Student: How can a binder grip a mostly helical surface where leucine and tyrosine side chains, which favor burial, lie among amides and charges that need water or a polar partner? That is the problem posed by this site on the lysozyme inhibitor LprI-like N-terminal domain-containing protein from Enterobacterales.

The target sequence is: MPAAYNCLSAQKDASSKKLDTLIAETVKRIKANNVGPFNGKEDSPETAGDVYSRRFLDAQKKWKAYRDELCLSVATELDEDSYDYQPYIDQCQINLNRNHANEIAQMGLPPAN

The starting design, an 85-residue minibinder, is: GLSDKEFSNAFYFVARTAKALRKAGKDSITKAQIKTTFEEIGLGDKFDEFIASVTLGEDEEGNEVLDLNDFSESMTALLLELNNQ

Folding the sequences together gives this model.
């Protein structure tokens, strides 16, 4: 890989790690701010935070599948053995990771205690 | 400097330009086509600097040319530099 494309690949990896860190921090915030029983039922085996965090993580898994498919579709403009193929995917993933991190940040959750 | 959005737009424009030339059976881009690329991405003032930084060859018609892989890599390097300013 040429040096510039290695730098772009590193930027893509960094964007993925930053998103994963944000997801993990968001789970902590969800649980810290939703300690009561799910649906207010005192005998519930789960807190509202347990259910919310599980649904949030499932949504992140589905979004990552969406990101991967969308960026693969974008790369169809290039032959798969093209010198530019992987950088084309990497920039798409960088853009989507950054946008999705902003979506998560806008959920308005208070800080974890 | 170059914002993340400006970087992305310029990066994709360069990649599409290279793809179009490969589809036309070319393995190189002419100096004139490089100049047009710089104008289209709004970086016309960086064209002379870019040309000074690369080694041009010559095609069968006598035009100064740059290999398409070198074009893509060198443009990405310039865009990364501008994005980091």
């Amino acid at each position: 890989m040429p040096a510039a494309y290695n730098c772009l690949s590193a930027q893509k990896d960094a964007s993925s790690k930053k998103l994963d860190t944000l997801i993990a921090e968001t789970v902590k915030r969800i649980k810290a701010n939703n300690v009561g029983p799910f649906n207010g039922k005192e005998d519930s085996p789960e807190t509202a935070g347990d259910v919310y965090s599980r649904r949030f993580l499932d949504a992140q898994k589905k979004w990552k599948a969406y990101r991967d498919e969308l960026c693969l579709s974008v790369a169809t403009e290039l032959d798969e053995d093209s010198y530019d193929y992987q950088p084309y995917i990497d920039q798409c993933q960088i853009n989507l990771n950054r946008n999705h991190a902003n979506e998560i940040a806008q959920m308005g959750l208070p800080p974890a205690n | 400097g170059l914002s993340d959005k400006e970087f992305s737009n310029a990066f994709y424009f360069v990649a599409r330009t290279a793809k179009a030339l490969r589809k036309a059976g070319k393995d190189s881009i002419t100096k004139a086509q490089i100049k047009t690329t710089f104008e289209e991405i709004g970086l016309g003032d960086k064209f002379d600097e870019f040309i000074a930084s690369v080694t041009l060859g010559e095609d069968e018609e006598g035009n100064e040319v740059l290999d398409l892989n070198d074009f893509s890599e060198s443009m990405t390097a310039l865009l990364l530099e501008l994005n980091n300013q």

Tutor: All the structures and binding outcomes we discuss come from computation, not measurement. The binder starts with two helices against the site. On helix 1, its F7, F11 and Y12 cover a patch formed by the target's L8, P87, Y88 and Q91, while its D4, R16 and R22 form salt bridges with the target's R98, E77 and D84. Helix 4 lies mainly along the target's N-terminal stretch.

Student: Round 1 makes the binder replacements Y12->L and N69->W. What happens?

Tutor: The variant is predicted to bind far more weakly than the start. Y12 lies against target Y88 and Q91 and hydrogen bonds to the backbone of Y88 and C92, while N69, on helix 4, touches target Y83. The variant cannot be placed reliably, so its contacts are unknown, and neither replacement can be singled out.

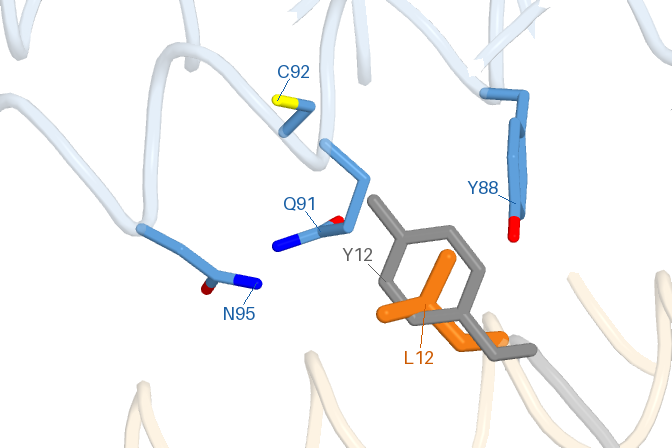
Y12->L, with the old side chain in gray, the new one in orange, and target Y88, Q91, C92 and N95 in blue. Here and below, any dashes link polar atoms that lie close in one sampled model; the description keeps to bonds found in a majority of the models.

Student: What about F7->W alone in round 2?

Tutor: It scores far below the start. F7 rests on target L8 and Q91, and with tryptophan no dependable binding arrangement emerges. The double ring may be too bulky there.

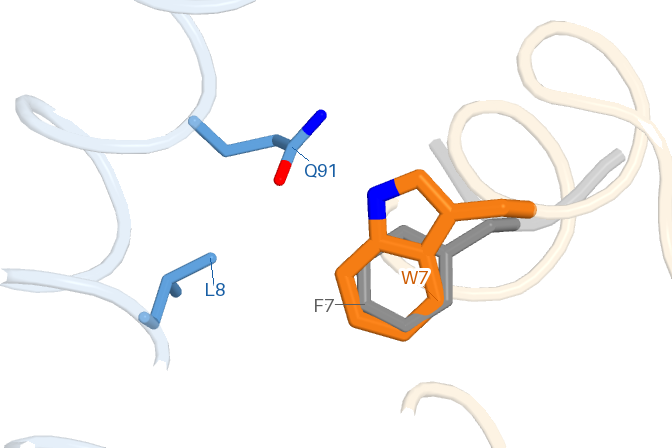
F7->W beside target L8 and Q91.

Student: Round 3 pairs D4->Q with Y12->I.

Tutor: That pair is predicted to bind far worse than the start. Glutamine lacks the charge that pairs D4 with target R98, and isoleucine has neither the ring nor the hydroxyl of Y12. Either loss could matter, but the modelled complex is too uncertain to tell.

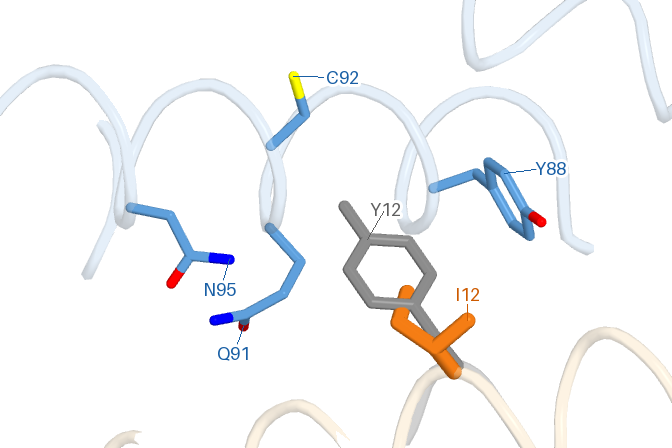
Y12->I, laid onto the earlier design's pose, with target Y88, Q91, C92 and N95.

Student: And F11->N in round 4?

Tutor: It is predicted to bind much more weakly. F11 sits among target L8, P87, Y88 and Q91. A small, polar asparagine probably cannot fill that largely nonpolar space, though there is no trustworthy structure to show it.

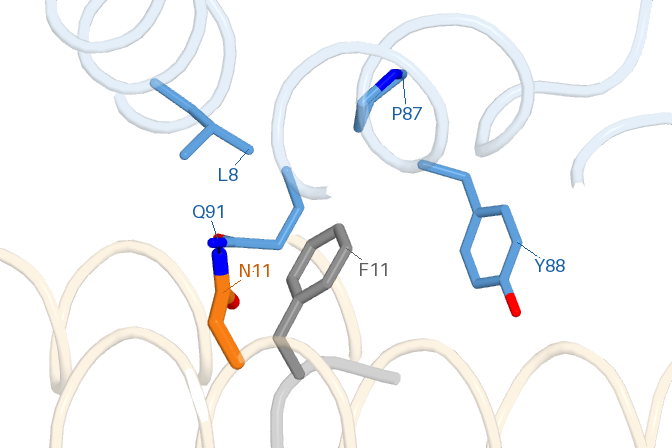
F11->N among target L8, P87, Y88 and Q91.

Student: Round 5 tries F11->Y at the same position.

Tutor: This scores below the start, which remains the current lead. The drop is smaller than with asparagine, although the binder's placement is again uncertain. Both results suggest that this spot favors a ring with no polar group to bury.

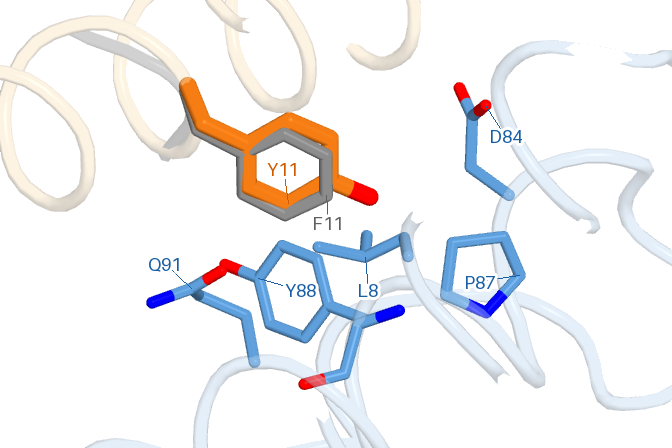
F11->Y with target L8, D84, P87, Y88 and Q91.

Student: What does Y12->F do in round 6?

Tutor: It is predicted to bind more tightly and becomes the current lead. The ring stays against target Y88 and Q91 but gives up the backbone hydrogen bonds. Perhaps those bonds do not repay the cost of taking the hydroxyl out of water. Elsewhere, binder K19 leaves target E77 for a salt bridge with D79, and binder E73 loses its hydrogen bond to the backbone of target A4.

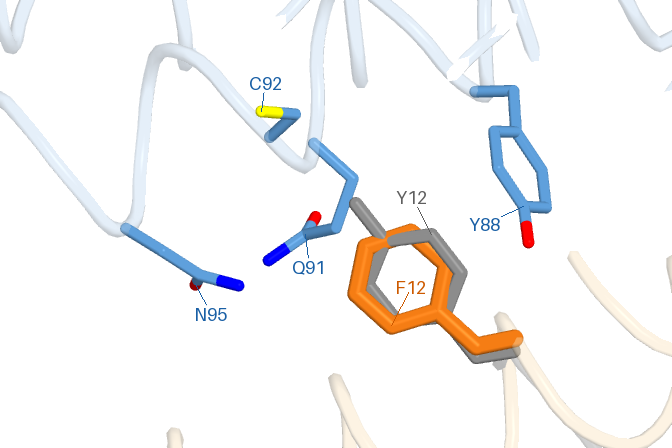
Y12->F beside target Y88, Q91, C92 and N95.

Student: Round 7 adds D4->I and E73->Y to that design.

Tutor: The result scores far below the current lead. Two acids go at once: D4, which pairs with target R98, and E73 on helix 4, which touches target P2. With no reliable picture of the new complex, the cause stays open.

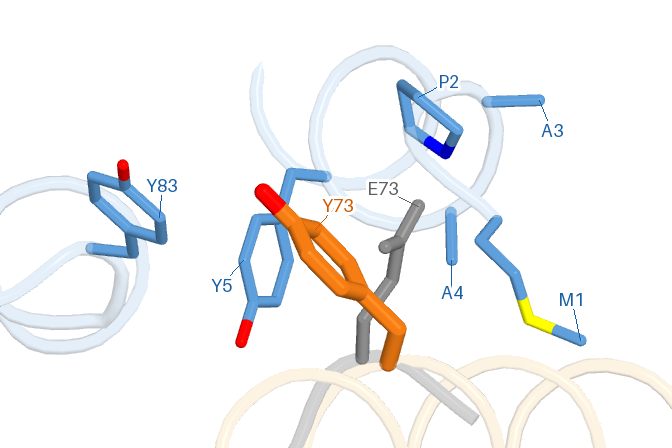
E73->Y near target P2, A3, A4, Y5 and Y83.

Student: How do K35->R and L80->M fare in round 8?

Tutor: Together they are predicted to bind better, and both join F12 in the current lead. Position 35, on helix 2, makes no lasting contact with the target either way. On helix 4, L80 touches target A4 and C7, and the longer, flexible methionine also reaches L8, which binder F7 lets go. Binder S72 and E73 gain hydrogen bonds to target D84 and the A4 backbone, respectively. Methionine's reach is a plausible explanation, but the pairing prevents assigning credit.

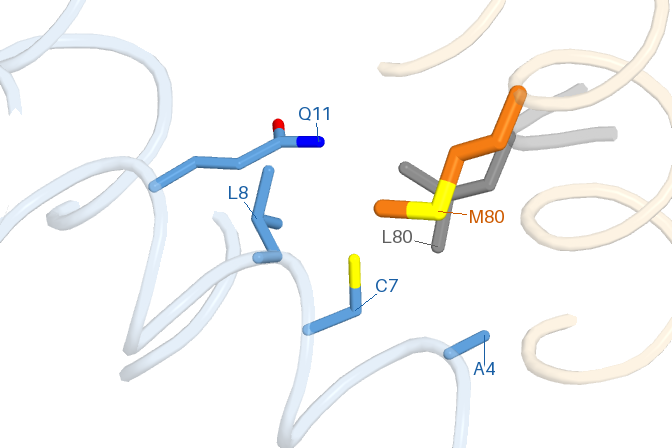
L80->M with target A4, C7, L8 and Q11.

Student: Round 9 brings D27->K and D48->E.

Tutor: This variant is predicted to bind worse than the current lead. Position 27 is in a loop and 48 is on helix 3, and neither engages the target consistently, before or after. Binder E73 even gains a contact with target A4, so the contacts do not explain the decline.

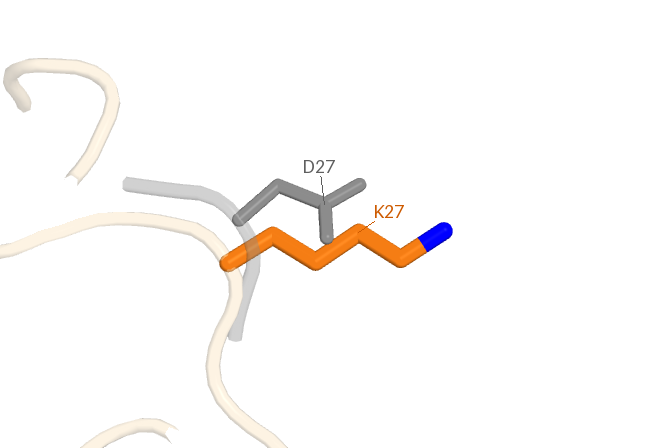
D27->K, with no target residue near enough to be drawn.

Student: What comes of D4->Y and F12->W in round 10?

Tutor: They score far below the current lead. Y4 trades the salt bridge to target R98 for hydrogen bonds to Q91 and N95 and packing against I94, N95 and R98. W12 keeps target Y88 and Q91 and adds V74 and C92, while binder M80 loses target A4. The lost charge pair, or crowding by the larger rings, may outweigh the added contacts.

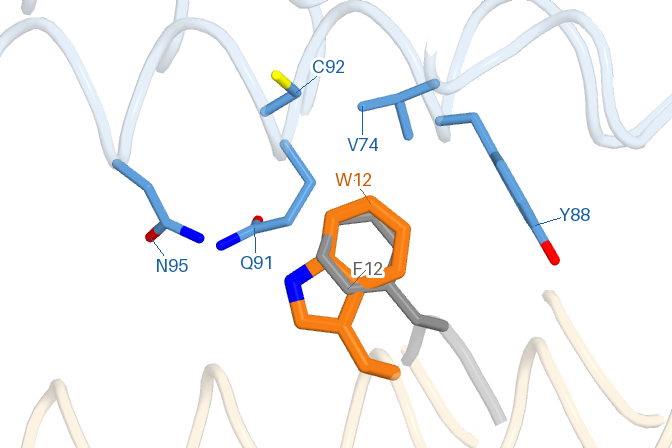
F12->W among target V74, Y88, Q91, C92 and N95.

Student: Round 11 applies F12->Y and M80->L.

Tutor: The design is predicted to bind far more weakly than the current lead. Y12 recovers its backbone hydrogen bonds, L80 falls short of target L8, and binder K19 loses its salt bridge to target D79. Only R35 now differs from the start, which suggests that it cannot sustain the gains without F12, M80 or both.

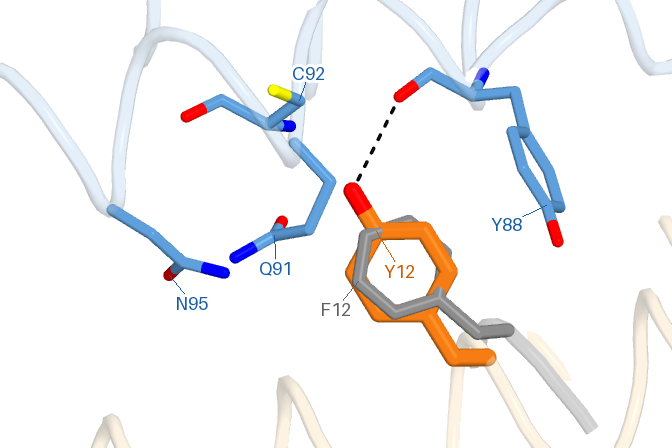
F12->Y beside target Y88, Q91, C92 and N95.

Student: And A18->V, on helix 1, in round 12?

Tutor: It scores below the current lead. Alanine and valine both only graze target D84, but binder S72 shifts its hydrogen bond from D84 to target Y5. The branched side chain may disturb its surroundings, though its own contacts give no clear reason.

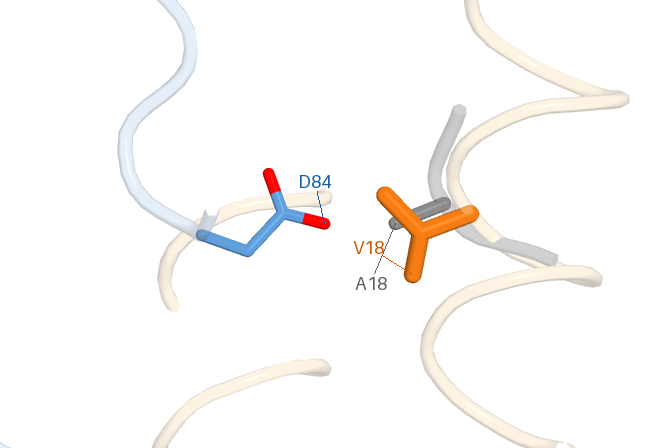
A18->V near target D84.

Student: Round 13 combines F7->Y and F12->K.

Tutor: That combination is predicted to bind worse. Y7 stays on target Q91 and adds a hydrogen bond to it, whereas K12 keeps Y88 but loses Q91. Binder D4 and K19 lose their salt bridges, and S8 its hydrogen bond to target N95. Lysine may be a poor substitute for a flat ring, although Y7 could contribute too.

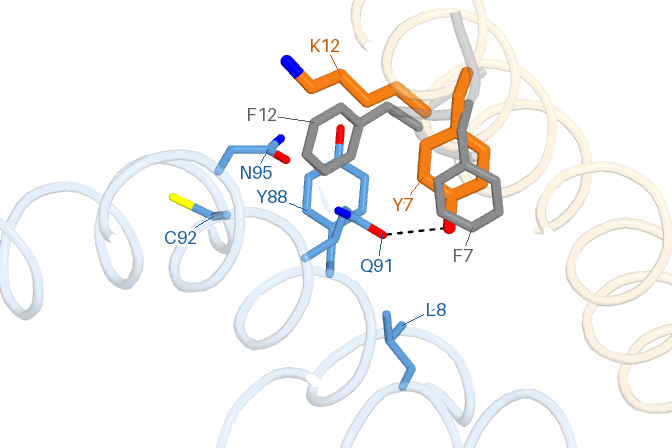
F12->K and F7->Y with target L8, Y88, Q91, C92 and N95.

Student: What does E73->L give in round 14?

Tutor: It is predicted to bind more weakly. In the current lead, E73 touches target P2, Y5 and Y83, and hydrogen bonds to Y83 and the backbone of A4 and Y5. Leucine keeps only the Y5 packing, and binder R22 and S72 lose their bonds to target D84. A carboxylate probably suits this spot because backbone NH groups at the start of a helix need acceptors.

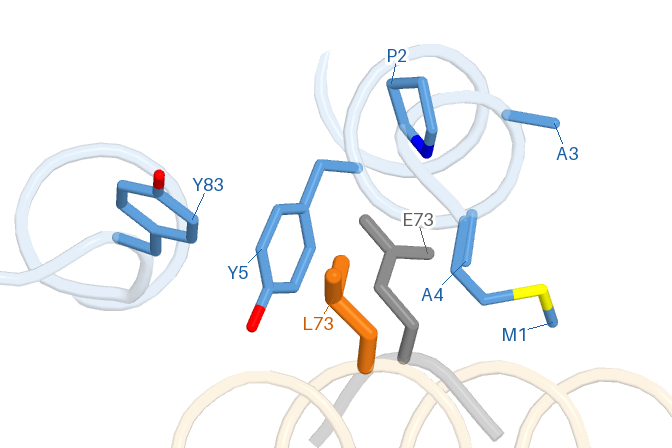
E73->L beside target P2, A3, A4, Y5 and Y83.

Student: Round 15 introduces F7->P and E73->P.

Tutor: This scores far below the current lead, and no credible bound arrangement emerges. Proline offers neither F7's ring for target Q91 nor E73's hydrogen bonding, and it may also distort both of the binder's contact helices.

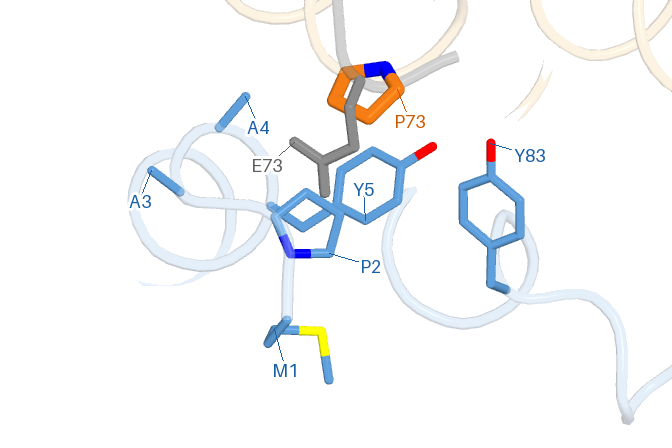
E73->P near target P2, A3, A4, Y5 and Y83.

Student: How about S8->H and A15->Y, both on helix 1, in round 16?

Tutor: The pair is predicted to bind worse. S8 hydrogen bonds to target N95, whereas H8 bonds to Q91 and rests against N95. A15 touches only target Y88, while Y15 also reaches Y5, D84 and P87, with a hydrogen bond to Y5. Binder K19 loses its salt bridge and M80 its contact with target A4. The larger side chains may shift the fit, and either could be responsible.

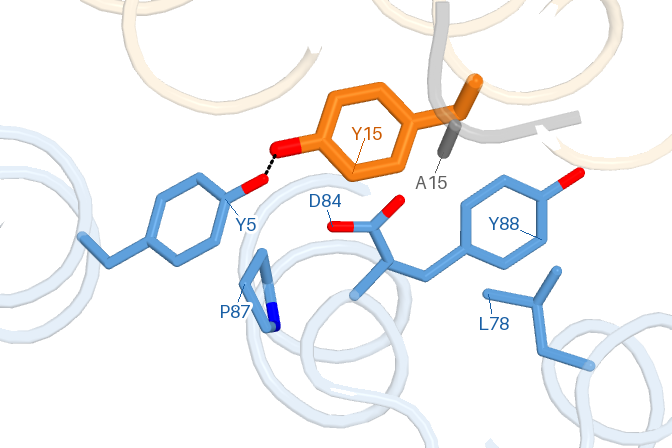
A15->Y among target Y5, L78, D84, P87 and Y88.

Student: Round 17 makes A15->M and A77->F.

Tutor: This design is predicted to bind more tightly than the current lead, and both replacements are kept. M15 retains target Y88 and extends to Y5 and D84. On helix 4, A77 only brushes target A4, whereas F77 lies against P2. Binder S72 gains a hydrogen bond to target Y5, and binder K19 swaps its D79 salt bridge for contact with E77. Both new side chains plausibly fill unused space, but neither is tested alone.

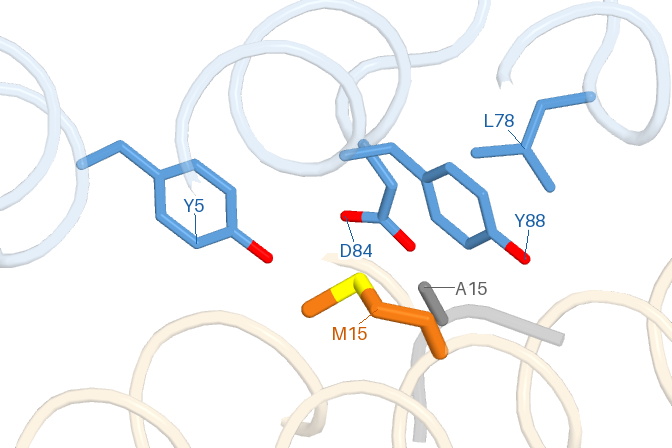
A15->M among target Y5, L78, D84 and Y88.

Student: Which design is best overall?

Tutor: The one from round 17, which carries Y12->F, A15->M, K35->R, A77->F and L80->M. It is predicted to bind far better than the start, and its interface is modelled with confidence.

Its sequence is: GLSDKEFSNAFFFVMRTAKALRKAGKDSITKAQIRTTFEEIGLGDKFDEFIASVTLGEDEEGNEVLDLNDFSESMTFLLMELNNQ

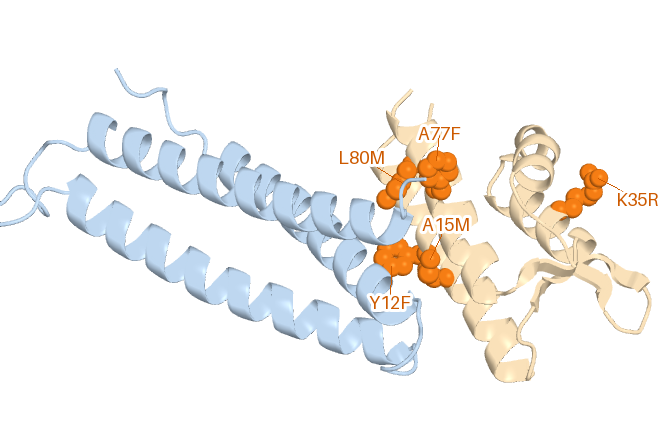
The whole final complex, with the target in pale blue, the binder in pale orange and the side chains that differ from the start as orange spheres.

Student: So what does this target want from a binder?

Tutor: The predictions favor a nonpolar center, with phenylalanines at binder positions 7, 11 and 12 covering target L8, P87, Y88 and Q91. Single replacements support each of these. They also favor flexible methionines at 15 and 80 and a phenylalanine at 77, reaching target Y5, L8 and P2 respectively, although that evidence comes from paired changes.

Around this center, they favor matched polar groups. Binder E73 has the most direct support, as a hydrogen bond acceptor for the target's N-terminal backbone and Y83. The best design also keeps D4, R16 and R22 opposite target R98, E77 and D84, and small hydrogen bonding serines at 8 and 72, though none of these is tested alone.

The predictions disfavor polar groups at binder position 11, tyrosine at 12, tryptophan at 7, valine at 18 and leucine at 73. Paired changes that remove D4, put anything but phenylalanine at 12, or place prolines in the contact helices also score below the designs they come from. Extra contacts alone are a poor guide: the favored design adds nonpolar packing while keeping the phenylalanine center and most of its polar rim.